The target is ubiquitin-related modifier 1 homolog from Entamoeba.

Target sequence: MVVKIELSGGLEYDAKTTHFEIEIGNIKTMRDVIHKIKEIQTGLAPIFTEESVIPGIIVLINDADWELVGMLDSEVHDGDVISLISSIHGG

Starting antibody Fv, with VH and VL each numbered sequentially: VH: QVQLLQGGAGLLKPSETLSLTCAVYGGSIIHNQWSWIRQPPGKGLEWIGEILSSGAINYNPSLESRISISVDTSKNQVFLRVRFVTAADTAVYFCSGIFFSKGPDGPVFIWGQGTMVTVSS VL: DIVMTQSPLSLPVTPGEPASISCRSSQSHLDSDGDKFLVWYLQKPGQAPHLLIYLVSKRASGVPGRFSGSGSGTDFTLKISRVEVEDVGVYYCMQMAPGTDTFGQGTKLEIK

Modelled complex:
């Protein structure tokens, strides 16, 4: 089972890639996805706080703002696309 | 429009600490990427380290034990410190940035003017 | 460690003629877009470097159309279709990679 991570707004320059995949065995929530991201992309780790992300970061799950689907507790499924976007000007 | 202006002392004795500043004008230091690069006289460019837009910091492994890079967001400045300098640290030091914005032109790469640092014998 | 090797190191050119500079990386990033984070700079005499090309092939704003970049994997090329006198200086490639950025040795372009 695979989750796709897409990066933009400068985060792609932090990770030196525009996208990567996470293989998920027992991963069930966005919290689990974030733990895995921090493990394999150490340059991205500081954008994640205990409960959310730092100001200016947008998190989308299949193009929906994660705030609409439960943030860290959001369920994730095979083939889900997670977008991480740095937006200094909001939006 | 974005400008990087460098400051700091350019003449040092061996074993002193090099301290350089890079002041950012026309843009914010946060959520952007910053690097330090040096060039010994007559030689090529050497990457020293970076602060990523996330805030994570990476250093050239050959220099890591002696260097630190930091920011002061209240002054909109980036800093480089190099401890225990020797003649081998004589070089022009540049700060460089990548500014990410929503504009149509993509990211902006910009360099400071360079600071000549001489370590005497 | 990544090593970036440029060729040639010295490039004398007659104005109006084409020029080509090669940059080869000792490593490729197999599980990412890492090969796409390749940059070309020009350092004119007495100046700081300035950006020519980013993401392998994207021209920076204000860079003349005679400059083009290409490549993939470990092999990258900067081309100048018609060299002009103002193009003299040292050309550097740089690969951005996780944890480190690496410059090539530089290629000095001169008018002969």
């Amino acid at each position: 089972m695979v989750v796709k991570i897409e990066l933009s707004g400068g985060l792609e320059y932090d990770a030196k890639t525009t996208h990567f995949e996470i293989e998920i065995g027992n991963i069930k929530t966005m919290r689990d996805v974030i733990h895995k991201i921090k493990e394999i992309q150490t340059g991205l780790a500081p954008i994640f706080t205990e409960e959310s992300v730092i100001p200016g970061i947008i998190v989308l799950i299949n193009d929906a703002d994660w705030e609409l689907v439960g943030m860290l507790d959001s369920e994730v499924h095979d083939g889900d696309v997670i977008s991480l976007i740095s937006s200094i000007h909001g939006g | 429009q974005v400008q990087l202006l460098q400051g700091g002392a350019g003449l040092l004795k061996p074993s002193e600490t090099l301290s350089l500043t890079c002041a950012v004008y026309g843009g914010s230091i946060i959520h952007n990427q910053w690097s330090w690069i040096r060039q010994p006289p007559g030689k090529g460019l050497e990457w020293i380290g970076e602060i990523l837009s996330s805030g994570a910091i990476n250093y050239n492994p050959s220099l890591e034990s002696r260097i630190s890079i930091s920011v002061d967001t209240s002054k909109n400045q980036v800093f480089l410190r190099v401890r225990f300098v020797t003649a081998a640290d004589t070089a022009v030091y540049f700060c460089s940035g990548i500014f990410f914005s929503k504009g149509p032109d993509g990211p902006v790469f910009i360099w400071g003017q360079g600071t000549m640092v001489t370590v005497s014998s | 460690d990544i090593v970036m090797t440029q060729s040639p190191l010295s490039l004398p050119v007659t104005p109006g003629e084409p020029a080509s500079i090669s940059c080869r990386s000792s490593q490729s990033h197999l599980d990412s877009d890492g090969d796409k984070f390749l940059v070309w700079y020009l350092q004119k005499p007495g100046q700081a470097p300035h950006l020519l090309i980013y993401l392998v092939s994207k021209r920076a704003s204000g860079v003349p159309g005679r400059f083009s970049g290409s490549g993939s994997g470990t092999d990258f090329t900067l081309k100048i279709s018609r060299v002009e006198v103002e193009d003299v200086g040292v050309y550097y490639c740089m690969q951005m990679a996780p944890g480190t950025d690496t410059f090539g040795q530089g290629t000095k372009l001169e008018i002969k």

All structures and effects on binding described here are computational predictions, not measurements.

## Mutant 1

Problem: What does VH Phe100Asn, in CDR-H3, do to binding?

Solution: Predicted affinity decreases sharply, so the starting design remains the parent sequence. Phenylalanine lies against target Gly9, Gly10 and Tyr13, whereas asparagine keeps only the glycines. VH Gln33 also loses its hydrogen bond to target Asp14. A small polar amide probably cannot replace an aromatic ring against the tyrosine.

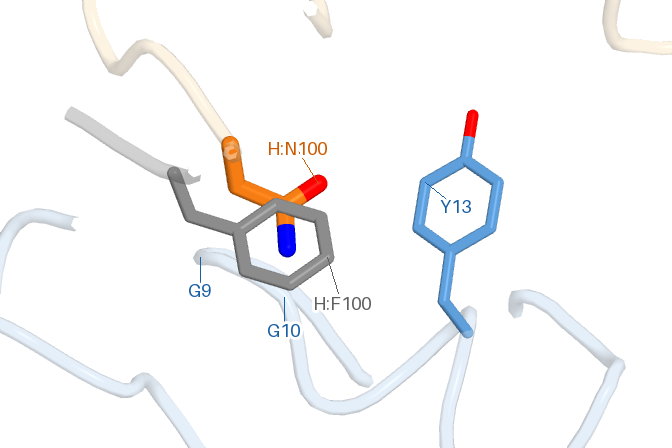
VH Phe100Asn, with the old side chain in gray, the new one in orange and target Gly9, Gly10 and Tyr13 in blue. The close-ups each come from a single predicted structure, whose polar contacts are dashed; the text counts only contacts that most of the models share.

## Mutant 2

Problem: How do VH Ser54Thr in CDR-H2 and VL His29Arg in CDR-L1 fare together?

Solution: The pair is predicted to strengthen binding, and both enter the parent sequence. Threonine keeps serine's hydrogen bond to the target Gly43 backbone and extends its packing from Pro46 to Asp14 and Ile47, though a backbone hydrogen bond to Asp14 is lost. Arginine rests against target Lys16 and hydrogen-bonds to its backbone, where histidine had no stable contact. Either substitution, or both, could supply the gain.

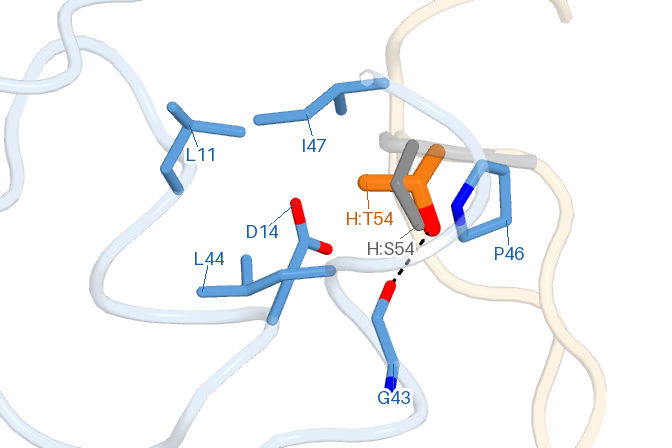
VH Ser54Thr among target Asp14, Gly43, Pro46 and Ile47.

## Mutant 3

Problem: What follows from VL Asp101Phe in CDR-L3?

Solution: This substitution is expected to hurt and is dropped. Phenylalanine still touches target Lys16, but aspartate's salt bridge disappears, as does the hydrogen bond from the VL Ala97 backbone to that lysine. The positive charge seems to prefer an acidic partner here.

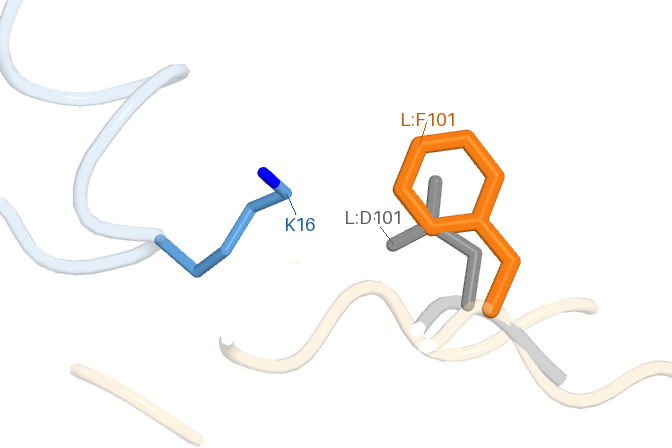
VL Asp101Phe beside target Lys16.

## Mutant 4

Problem: VH Ala56Tyr enlarges a CDR-H2 side chain. What is the effect?

Solution: Predicted affinity increases, and the tyrosine joins the parent sequence. It keeps alanine's contacts with target Gly43 and Pro46 and also reaches Thr42. The broad ring probably covers more of this helical patch than a methyl group can.

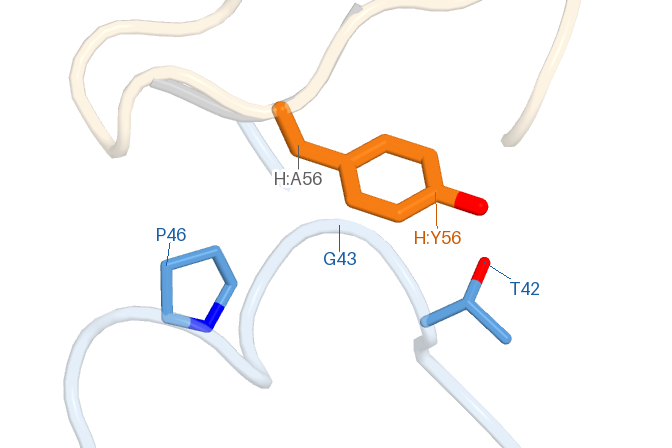
VH Ala56Tyr with target Thr42, Gly43 and Pro46.

## Mutant 5

Problem: What happens when VH Phe109Leu in CDR-H3 accompanies VL Gly34Ser in CDR-L1?

Solution: The combination is predicted to be deleterious, and neither is kept. Leucine gives up phenylalanine's faint contact with target Tyr13. Serine hydrogen-bonds to the backbone of target Lys16, a residue glycine only grazed, while VL Arg29 loses its hold there. Serine may displace the arginine, but the effects of the two substitutions cannot be separated.

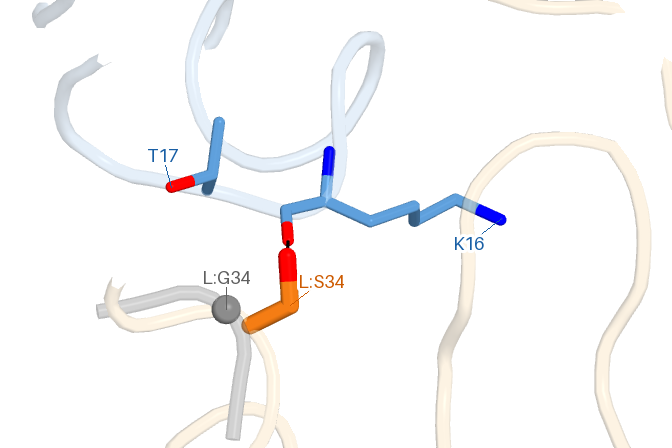
VL Gly34Ser near target Lys16 and Thr17.

## Mutant 6

Problem: How does binding respond to VL Phe37Asp in CDR-L1?

Solution: The substitution is predicted to be severely damaging and is discarded. Phenylalanine spans target Glu12, Tyr13, Lys16, Thr17 and Thr18, while aspartate reaches only Lys16. VL Arg29 also lets go of that lysine. The ring appears to provide a broad platform that a short, charged side chain cannot.

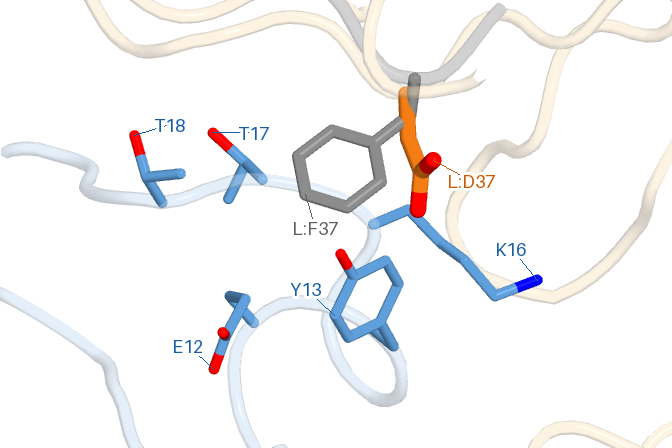
VL Phe37Asp with target Glu12, Tyr13, Lys16, Thr17 and Thr18.

## Mutant 7

Problem: What does VH Tyr56Gln do in CDR-H2?

Solution: It is predicted to weaken binding, so tyrosine stays. Glutamine retains target Gly43 but loses Thr42 and Pro46, supporting the idea that coverage of this patch matters.

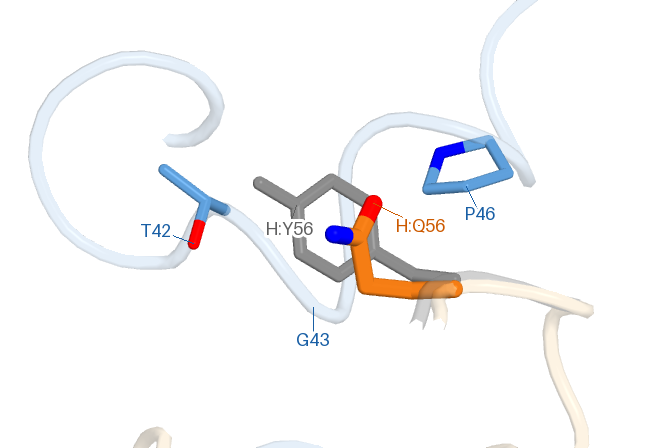
VH Tyr56Gln beside target Thr42, Gly43 and Pro46.

## Mutant 8

Problem: VH Lys102Leu removes a charge from CDR-H3. What results?

Solution: The change is predicted to be neutral, and the parent sequence stands. Lysine lies against target Gly90, whereas leucine only brushes His89. Neither the charge nor that packing seems to contribute much.

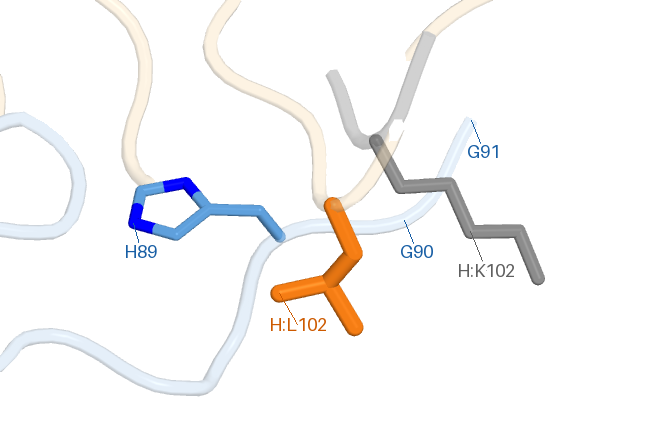
VH Lys102Leu near target His89, Gly90 and Gly91.

## Mutant 9

Problem: How does VL Ser32Gln, in CDR-L1, compare with the parent sequence?

Solution: Predicted affinity is essentially unchanged, and serine is retained. Glutamine loses serine's hydrogen bond to target Thr17 and finds no lasting partner, suggesting that this bond is dispensable.

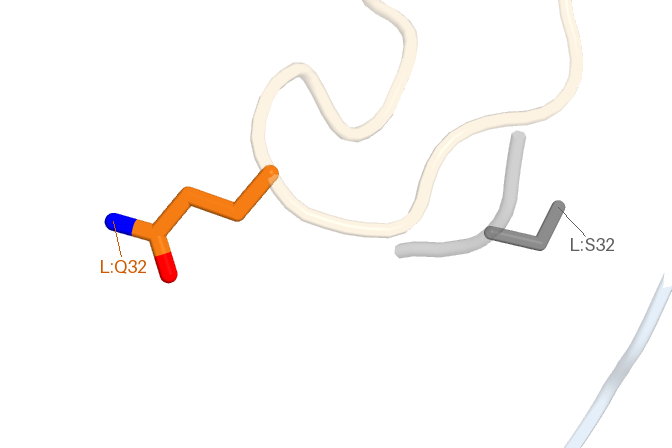
VL Ser32Gln, with the old binder overlaid on the new pose and no target residue close enough to draw.

## Mutant 10

Problem: What is the joint effect of VH Asn32Arg in CDR-H1 and VH Leu52Met in CDR-H2?

Solution: Predicted affinity decreases greatly, and both are dropped. Arginine trades asparagine's glancing contact with target His89 for a hydrogen bond to the Gly90 backbone. Methionine, like leucine, meets target Asp14 and Gly43. Elsewhere, VH Gln33 loses its bond to target Asp14, and VH Tyr56 leaves target Pro46. These modest shifts neither explain so large a decrease nor single out one substitution.

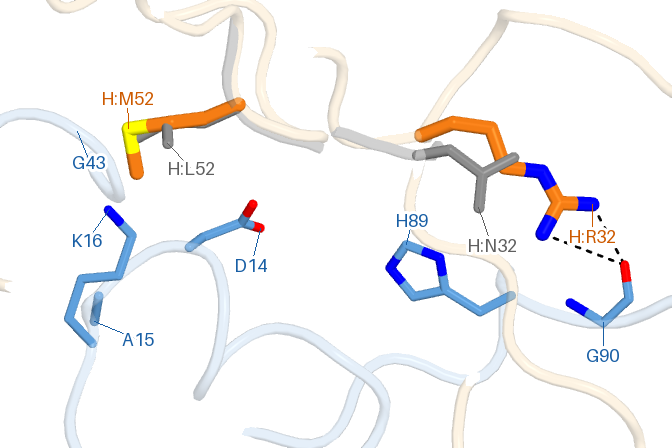
VH Asn32Arg and VH Leu52Met with target Asp14, Gly43, His89 and Gly90.

## Mutant 11

Problem: What does VH Tyr56Trp do in CDR-H2?

Solution: It is predicted to be tolerated without gain, so tyrosine stays. Both rings cover target Thr42, Gly43 and Pro46. With alanine and glutamine faring worse, an aromatic face appears to matter more than tyrosine's hydroxyl.

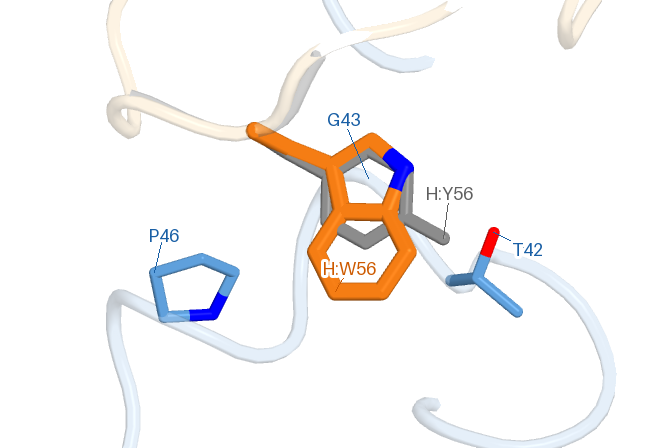
VH Tyr56Trp with target Thr42, Gly43 and Pro46.

## Mutant 12

Problem: VH Ser101Phe adds a ring to CDR-H3. How does it fare?

Solution: The predicted effect is neutral, and the substitution is not adopted. Serine skims target His89, and phenylalanine merely skims Gly90 and Gly91. The extra bulk apparently finds little surface to bury.

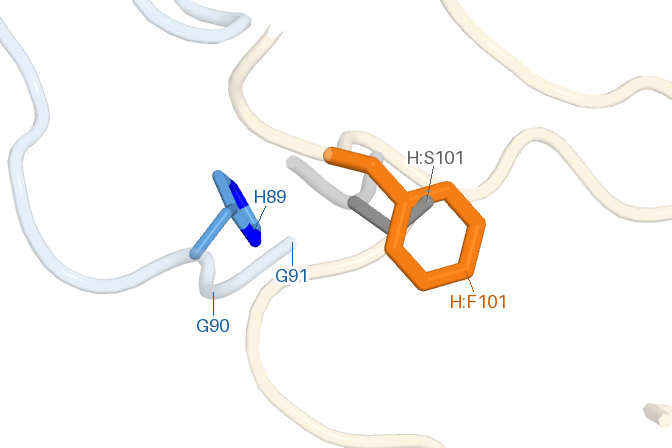
VH Ser101Phe near target His89, Gly90 and Gly91.

## Mutant 13

Problem: What comes of VL Ser32Thr in CDR-L1?

Solution: It is expected neither to help nor to hurt, leaving the parent sequence in place. Despite its hydroxyl, threonine loses the hydrogen bond to target Thr17 and only grazes His19. As with glutamine, that loss seems to cost little.

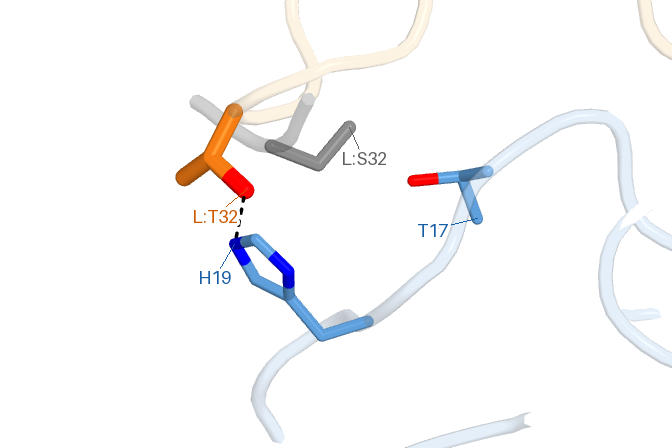
VL Ser32Thr near target Thr17 and His19.

## Mutant 14

Problem: VH Ser53Ala removes a hydroxyl from CDR-H2. What results?

Solution: The substitution is predicted to be beneficial and enters the parent sequence. Alanine gives up the side-chain hydrogen bond to target Asp14, keeps the backbone one and settles against target His89. VH His31 gains packing with target His89 and a backbone hydrogen bond with Gly90, which VH Asn32 now contacts too. This closer fit to the target's C-terminal tail may outweigh the lost bonds, including those from VH Gln33 to target Tyr13 and Asp14.

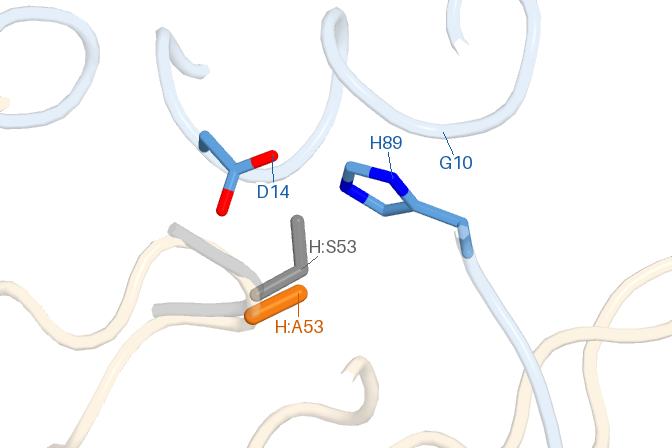
VH Ser53Ala with target Gly10, Asp14 and His89.

## Mutant 15

Problem: How does VH Phe99Leu, in CDR-H3, affect binding?

Solution: It is expected to hurt, so phenylalanine remains. The ring rests on target Gly91, whereas leucine makes no persistent contact. VH His31 and VH Ala53 also lose their newly gained tail contacts, so the ring may help hold the tail in place.

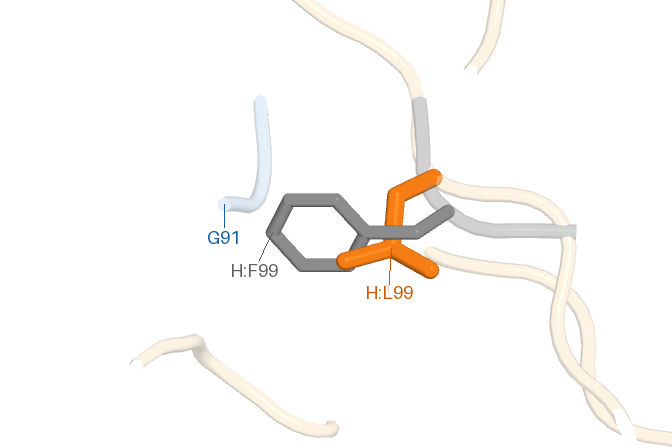
VH Phe99Leu near target Gly91.

## Mutant 16

Problem: What happens with VH Thr54Ile in CDR-H2 plus VL Leu55Glu in CDR-L2?

Solution: Together they are predicted to weaken binding, and neither is carried forward. Isoleucine adds packing with target Leu11 and Leu44 but lacks threonine's hydrogen bond to the Gly43 backbone. Glutamate hydrogen-bonds to target Tyr13, which leucine hardly reached, and VH Phe99 loses target Gly91. The missing hydroxyl is a plausible cause, though the glutamate could also be responsible.

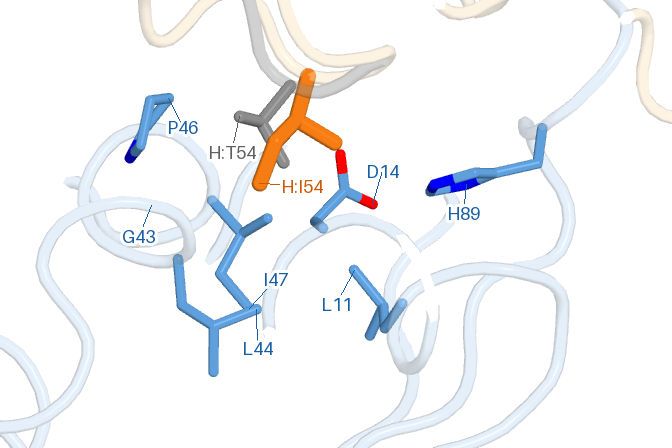
VH Thr54Ile among target Leu11, Asp14, Gly43, Leu44, Pro46 and Ile47.

## Mutant 17

Problem: What is the effect of VH Thr54Asp in CDR-H2?

Solution: Predicted affinity decreases, and threonine is kept. Aspartate preserves the packing with target Asp14, Pro46 and Ile47, but loses the Gly43 hydrogen bond and brings its negative charge close to that of Asp14. VH Phe99 again leaves target Gly91. Repulsion and the lost bond probably both contribute.

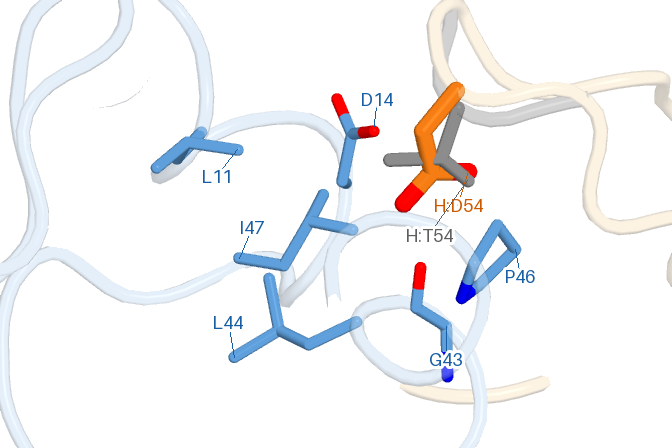
VH Thr54Asp among target Asp14, Gly43, Pro46 and Ile47.

## Mutant 18

Problem: VL Asp33Glu lengthens a CDR-L1 side chain. What follows?

Solution: The substitution is predicted to be neutral, and the parent sequence stands. Aspartate hydrogen-bonds to target Thr17 and Thr18 and lies against Thr18 and His19, while glutamate keeps only His19. VL Met96 also loses target Tyr13. The contacts do not explain why these losses cost so little.

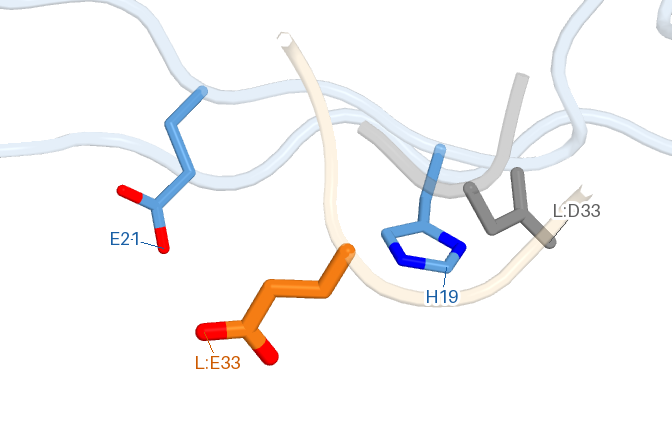
VL Asp33Glu near target His19 and Glu21, with the old binder overlaid on the new pose.

## What the predictions favor

The best design combines VH Ser53Ala, VH Ser54Thr, VH Ala56Tyr and VL His29Arg. Its predicted affinity is far higher than the starting design's, and its interface is modelled with confidence.

Final sequence: VH: QVQLLQGGAGLLKPSETLSLTCAVYGGSIIHNQWSWIRQPPGKGLEWIGEILATGYINYNPSLESRISISVDTSKNQVFLRVRFVTAADTAVYFCSGIFFSKGPDGPVFIWGQGTMVTVSS VL: DIVMTQSPLSLPVTPGEPASISCRSSQSRLDSDGDKFLVWYLQKPGQAPHLLIYLVSKRASGVPGRFSGSGSGTDFTLKISRVEVEDVGVYYCMQMAPGTDTFGQGTKLEIK

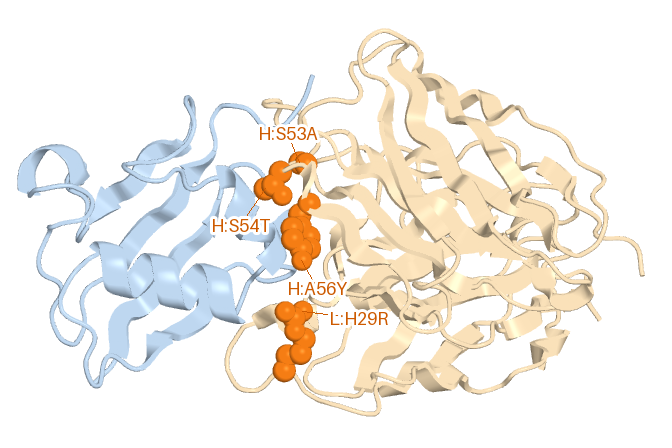
The whole final complex, with the target in pale blue, the binder in pale orange and side chains that differ from the start as orange spheres.

The predictions favor aromatic rings at the main packing sites: VL Phe37 and VH Phe100 around target Tyr13, VH Phe99 at target Gly91, and tyrosine or tryptophan at VH 56 over target Thr42, Gly43 and Pro46. Smaller or more polar replacements are best avoided there.

Target Lys16 appears to want acidic partners, supplied by VL Asp101 and the untested VH Glu50. VL Arg29 engages the same lysine's backbone and is favored together with VH Thr54, whose hydroxyl suits the target Gly43 backbone. At VH 53, alanine is preferred to serine beside target His89.

VL 32, VH 101 and VH 102 accept the substitutions tried without predicted gain, as does VL 33. The predictions argue against trading the VL Asp101 salt bridge for a ring, giving up the VH 54 hydroxyl, or placing an acid at that position next to target Asp14.